A site that mixes charged side chains with aromatic and aliphatic ones poses a chemical problem: a binder must cover the nonpolar surface without stranding the charges away from water or a partner. The target here, a YhcH/YjgK/YiaL family protein from Acidaminobacter, presented such a site.

Target sequence: MIFGNLNNTGSESTYPEPVRKALAYLKDNDMLAMQAGVYEIDGKMMYVQVIDTNTNHKENKRPEVHKNYVDLQYSPAGNELIGFVPDLGNFGSQEGYIEERDILFYDHVENEVLLNMTPGCFAVFFPWDVHRPACAVNEPAPVRKIVMKLHMSLFK

Starting binder sequence: RRSIREELRELIRLLEEAADDPDRYFDAFFALIRLARRFREEADEGDDPEAEEAADFLNEIAQDWKYLSPEELAEAVEEYLERLER

Predicted structure:
């Protein structure tokens, strides 16, 4: 897992090349001005979701992992918490892995840390990083969030 | 493709064919987002309110596709198409 802020230029040289490419995209585009939707950067290998949604209380959000894609989640305006815990292979899931959507929802996780996604913050979640997105800071509220999908084959 | 309605019918077919096939669903999802982009380009180029509305709709349902089955996504597109045909 990586947690950083776009305004910090000192750390980017340590990131994998696909992450640096994704961060460059976020710097080159006004993510607040873009219309909500899905934008391809490199077809199915790398694409961007510009999402307008509402946060909810943590207990109404489900922790998730992905198998084939890395998530880079970015907060242009803040007002979101994202839960995080390393996947130890011992959390339960009634639904199991949903292949057509590349997602596994866990029923419950333990030892979760809440990441405060203040303006400019980004977090990178690999397939072994459990994350609970769109948690309310205080009360449920509208949020713009960016989810970049980076295919695992890019990380060779 | 020619008309918004024809393109939406084709998308519905792709989603229905994907009902039991994860690879086809992911392909249909990408067909959906490419269609939304194409409608957006047509709206920007020609000041086309119908293409703009269709692009907005497709982008909206794309935001939550991970929570929707292929059947649910096809139903959403079909309902939208029915509104256009009224």
């Amino acid at each position: 897992m990586i947690f950083g802020n776009l305004n910090n230029t000192g750390s980017e040289s340590t990131y994998p090349e696909p992450v640096r490419k994704a961060l460059a995209y976020l710097k080159d585009n006004d993510m607040l001005a873009m219309q909500a939707g899905v934008y391809e950067i490199d077809g199915k290998m790398m694409y961007v979701q510009v999402i307008d949604t509402n946060t909810n209380h943590k207990e109404n959000k489900r922790p998730e992992v992905h198998k084939n894609y890395v998530d880079l989640q970015y907060s242009p305006a803040g007002n979101e918490l994202i839960g995080f815990v390393p996947d130890l292979g011992n959390f339960g899931s009634q639904e199991g892995y949903i292949e057509e959507r590349d997602i596994l929802f866990y029923d419950h996780v333990e030892n979760e840390v809440l990441l405060n996604m203040t303006p400019g913050c980004f977090a990178v979640f690999f397939p072994w990083d459990v994350h609970r997105p769109a948690c309310a800071v205080n009360e449920p509220a509208p949020v713009r969030k960016i989810v970049m999908k980076l295919h695992m084959s890019l990380f060779k | 493709r020619r008309s918004i309605r024809e393109e939406l019918r084709e998308l519905i077919r792709l989603l229905e064919e994907a009902a039991d096939d994860p690879d086809r669903y992911f392909d249909a999802f990408f067909a959906l987002i490419r269609l939304a982009r194409r409608f957006r380009e047509e709206a920007d180029e020609g000041d086309d309110p119908e293409a703009e509305e269709a692009a907005d709709f497709l982008n909206e349902i794309a935001q939550d596709w991970k929570y929707l089955s292929p059947e649910e996504l096809a139903e959403a597109v079909e309902e939208y198409l029915e509104r256009l045909e009224r």

This 86-residue minibinder met the target through its second and third helices. Each variant was made from, and compared with, the best design so far, termed the template. All structures and outcomes were predicted by a model and remain unverified by experiment.

## Variant 1: I12->V + V77->L

The binder bearing I12->V + V77->L was predicted to hold the target better than the starting design. Neither position, in helices 1 and 4 respectively, made steady target contact before or after. The pair may have adjusted the binder's internal packing, but the contacts did not explain the gain. Both substitutions were carried forward.

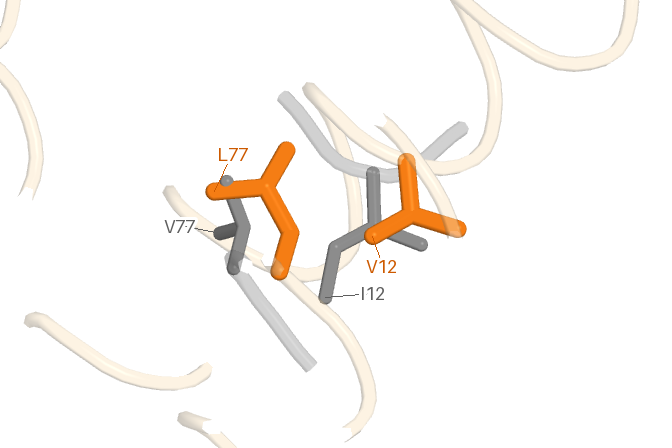
Binder substitutions I12->V + V77->L, with old side chains gray and new ones orange; target residues, blue in close-ups, were too distant to draw. Here and below, any dashes link polar atoms that lie close in one sampled model; the discussion ignores those that don't recur across predictions.

## Variant 2: P22->R + F30->H

Per the model, binding after P22->R + F30->H fell far below that of the template. In helix 2, binder P22 had rested against target E99 and E100, and binder F30 against target E40, G43, K44 and Y47. The variant could not be placed reliably on the target. Either the long, flexible arginine or the smaller, more polar histidine ring could have spoiled the fit.

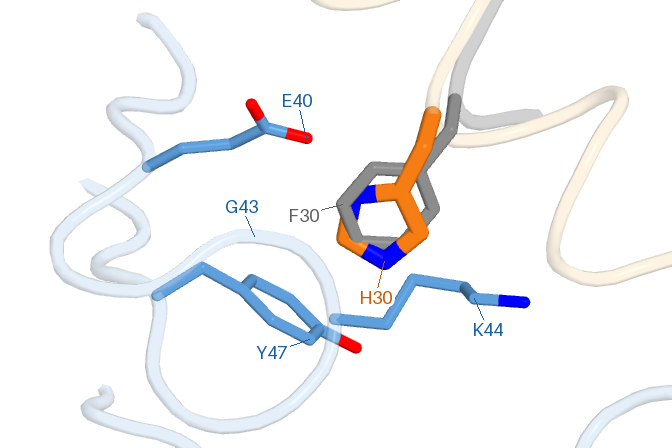
Binder F30->H with target E40, G43, K44 and Y47.

## Variant 3: P22->F

The P22->F change seemed to hurt predicted binding severely. Proline had packed against target E99 and E100, whereas phenylalanine left no dependable bound arrangement. A bulky ring probably suited this spot near the start of helix 2 less well than compact, rigid proline.

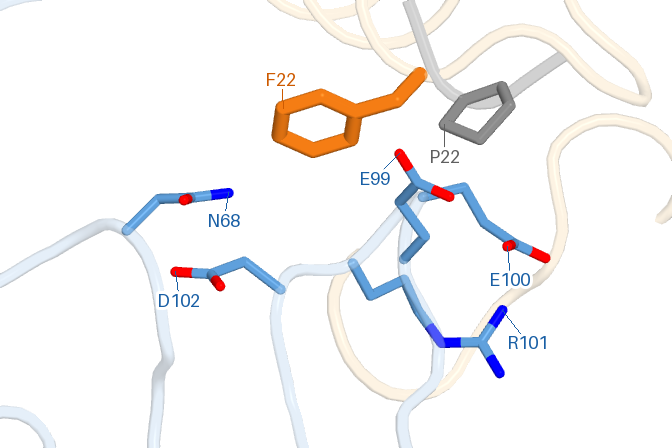
Binder P22->F with target N68, E99, E100, R101 and D102.

## Variant 4: F30->M + R34->L

F30->M + R34->L was predicted to make the design a far looser binder, and its position on the target became uncertain. The pair removed from helix 2 both the ring that lay against target E40, G43, K44 and Y47 and the arginine that formed a salt bridge with target E40. Methionine lacks a flat face and leucine cannot pair with a carboxylate, so either could have contributed.

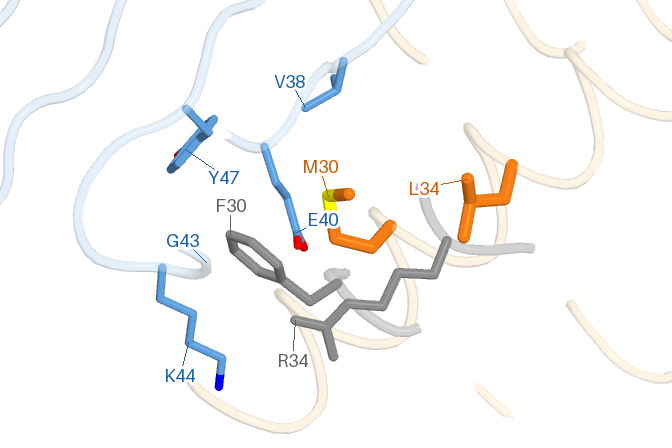
Binder F30->M + R34->L with target V38, E40, G43, K44 and Y47.

## Variant 5: D21->N + D56->R

With D21->N + D56->R, modelled engagement with the target intensified. Binder positions 21, in a loop, and 56, in helix 3, had no persistent target contacts in either form. The pair made the binder less negative, which may have eased repulsion from the site's acidic residues. This variant became the template.

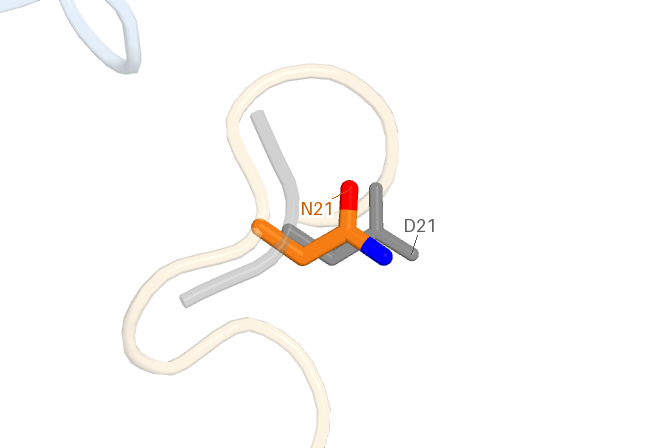
Binder D21->N, with no target residue near enough to draw.

## Variant 6: Q63->L + Y67->E

Following Q63->L + Y67->E, the complex showed greatly impaired predicted binding. In helix 3, binder Q63 had touched target I51 and hydrogen-bonded to the backbone of target D52; leucine, unable to form that bond, lay against target A36, G37 and V38 instead. Binder Y67 had packed against target F105, while glutamate only grazed target R101. Contacts also shifted along helix 2, suggesting a disturbance beyond the substituted positions.

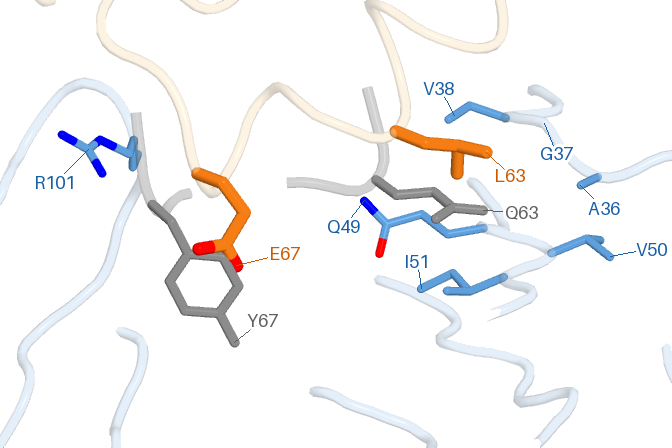
Binder Q63->L + Y67->E with target residues including A36, G37, V38, I51 and R101.

## Variant 7: I33->V

The binder bearing I33->V was expected to hold the target about as well as the template. Valine, one carbon smaller, preserved the contact from helix 2 to target V38, so either branched side chain apparently sufficed. Among other shifts, binder R40 left target Q35 for Y39. The template kept isoleucine.

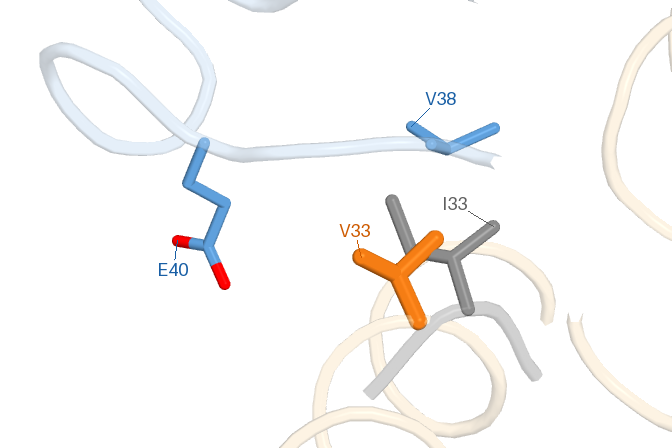
Binder I33->V with target V38 and E40.

## Variant 8: F26->M + I33->M

Computed binding after F26->M + I33->M moved sharply downward. In helix 2, binder F26 had contacted target K44, Y47 and Y69; methionine retained K44 and Y69 but lost Y47. Binder M33 still reached target V38. Lost aromatic packing was a plausible cause, although a cost from the more flexible side chain at position 33 could not be excluded.

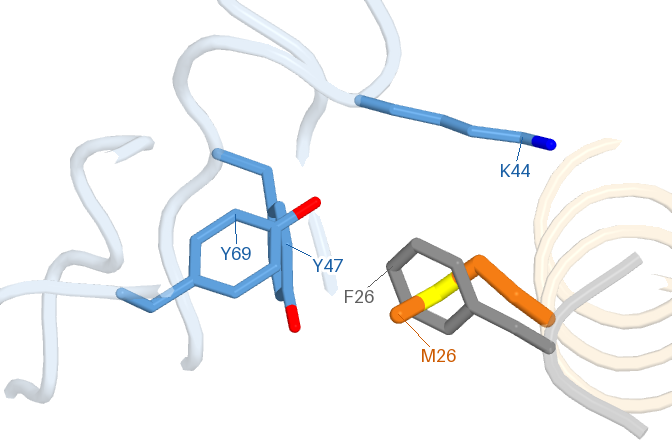
Binder F26->M with target K44, Y47 and Y69.

## Variant 9: Y25->M + L68->Y

The Y25->M + L68->Y change appeared to weaken binding in the model. Binder Y25, in helix 2, had spanned target E100 and R101, but methionine reached only E100. Binder loop position 68 kept its backbone hydrogen bond to target R101. A ring may suit the flat end of that arginine better than methionine does, though the substitutions were not tested separately.

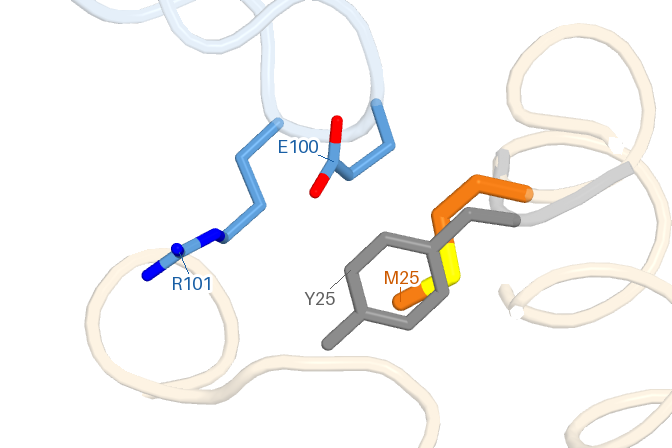
Binder Y25->M with target E100 and R101.

## Variant 10: Y25->H + F29->K

Y25->H + F29->K gave what was predicted to be a much looser binder. Histidine kept the contact with target E100 but lost R101. One turn along helix 2, binder F29 had leaned on target Y47, whereas lysine found no lasting partner. Binder Q63 also lost target I51. Together, the more polar side chains probably covered the target less effectively.

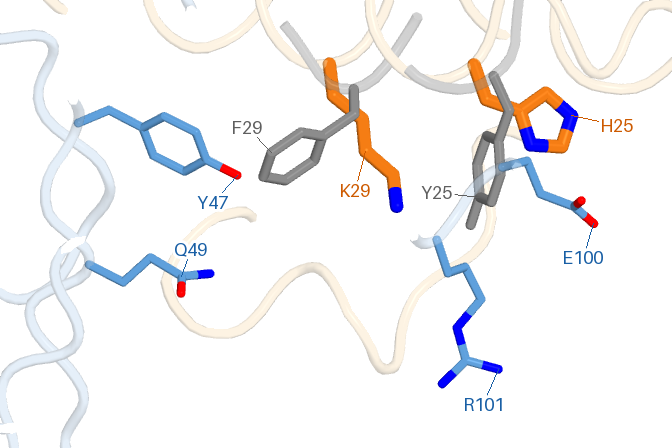
Binder Y25->H + F29->K with target Y47, Q49, E100 and R101.

## Variant 11: P22->S

The P22->S variant's predicted engagement with the target faded. Serine touched target E99 and E100, where proline in this template touched E100, so lost contact did not explain the decline. The penalty was milder than with phenylalanine, consistent with a position that benefits from both small size and proline's backbone constraint.

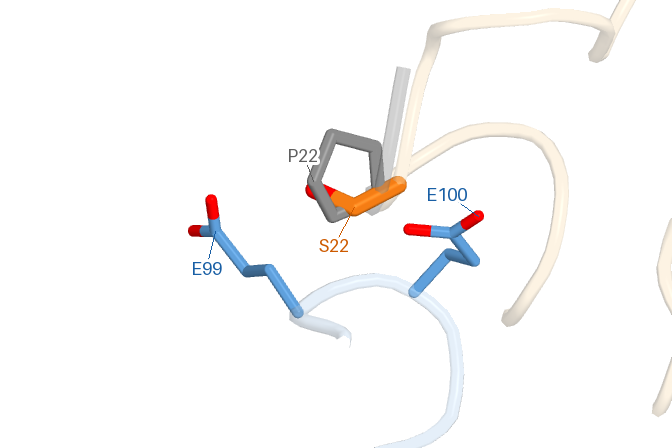
Binder P22->S with target E99 and E100.

## Variant 12: F30->Y

Following F30->Y, modelled binding was severely impaired, and no reliable complex emerged. Tyrosine added only a hydroxyl to the ring that had nestled among target E40, G43, K44 and Y47. That site may lack room or a partner for the polar group. A close fit to phenylalanine would also agree with the paired variants carrying histidine or methionine there.

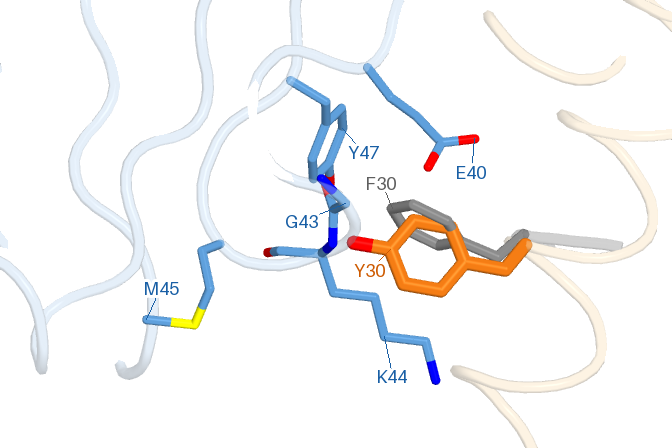
Binder F30->Y, overlaid on the template's pose, with target E40, G43, K44, M45 and Y47.

## Variant 13: F29->W + A62->L

The binder bearing F29->W + A62->L was predicted to hold the target far less well than the template. Tryptophan only brushed target Y47 and Q49, whereas phenylalanine had packed against Y47. In helix 3, leucine firmed up alanine's marginal contact with target V38, but binder Y25 lost target R101 and binder Q63 lost target I51. The combined bulk may have kept the helices from seating closely.

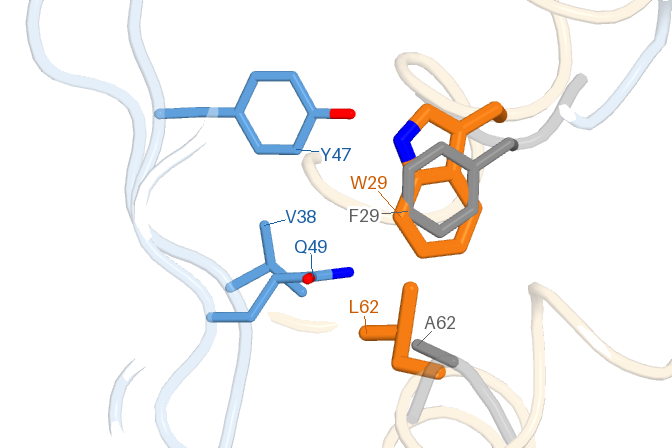
Binder F29->W + A62->L with target V38, Y47 and Q49.

## Variant 14: K66->Q

Per the model, binding after K66->Q moved upward. The lysine, in helix 3, had formed a salt bridge with target E64 and packed against target I103. Glutamine gave these up, kept its backbone hydrogen bond to target R101, and added hydrogen bonds to target K149 and the backbone of target R101 and D102. Binder Y67 picked up target E64 and I103, while binder L68 lost its bond to target R101.

A neutral amide, able to donate and accept hydrogen bonds, probably suited backbone groups and a nearby lysine better than another positive charge did. The substitution joined the template.

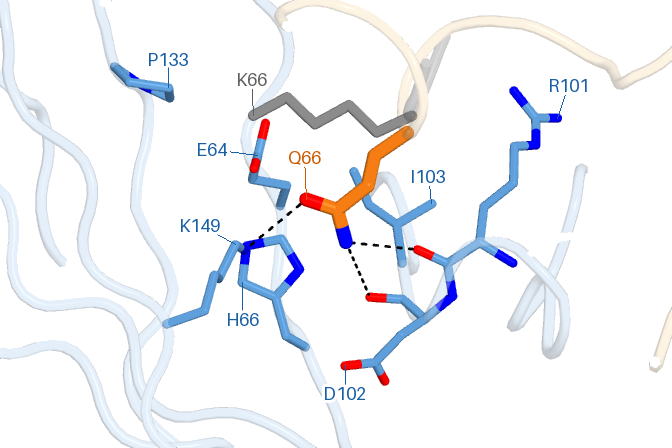
Binder K66->Q with target residues including E64, R101, D102, I103 and K149.

## Variant 15: E60->N

The E60->N change seemed to do little to predicted binding. Neither side chain at this helix 3 position engaged the target steadily, although binder N59 lost its packing against target A36. Removing negative charge was evidently not always useful, and the template retained glutamate.

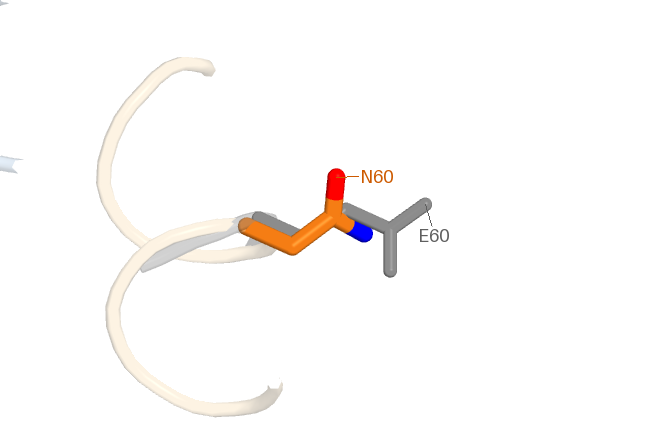
Binder E60->N, with no target residue near enough to draw.

## Variant 16: I33->P + Y67->A

I33->P + Y67->A was expected to make the binder far looser, and the model settled on no trustworthy placement. Binder I33 had covered target V38, while binder Y67 had lain against target E64, I103 and F105 and hydrogen-bonded to E64. Proline in the middle of helix 2 could have distorted it, and alanine removed the ring and its hydroxyl; their shares of the loss were unresolved.

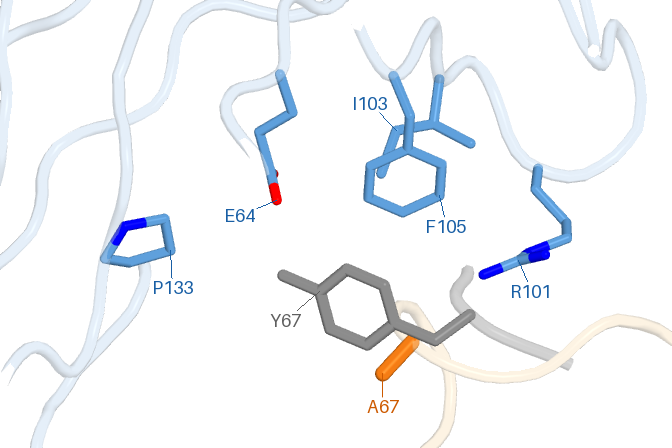
Binder Y67->A with target E64, R101, I103, F105 and P133.

## The resulting design and the target's preferences

The best design was variant 14, which carried I12->V + D21->N + D56->R + K66->Q + V77->L. It was predicted to bind far better than the starting design, with a confidently modelled interface.

Final binder sequence: RRSIREELRELVRLLEEAADNPDRYFDAFFALIRLARRFREEADEGDDPEAEEAARFLNEIAQDWQYLSPEELAEALEEYLERLER

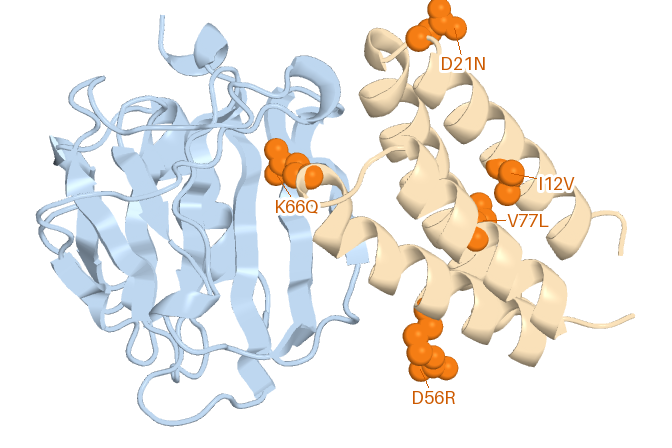
The final complex, with the target pale blue, the binder pale orange and side chains differing from the start as orange spheres.

On binder helix 2, the predictions favored an aromatic face: F26, F29 and F30 around target Y47, and Y25 against target E100 and R101. The evidence was most direct for F30, where even tyrosine was very costly. They also favored proline at binder position 22 and a branched aliphatic residue, isoleucine or valine, at 33. Binder D27 and R34 supplied complementary charges to target K44 and E40, though neither was tested alone.

On helix 3, they favored hydrogen-bonding side chains: glutamine over lysine at 66 and, on the evidence of paired substitutions, glutamine at 63 and tyrosine at 67. Away from the interface, conservative aliphatic exchanges and some reductions in negative charge were beneficial. The predictions argued against replacing the interface rings with flexible or more polar residues, enlarging positions 29 and 62 together, or giving up the binder's P22.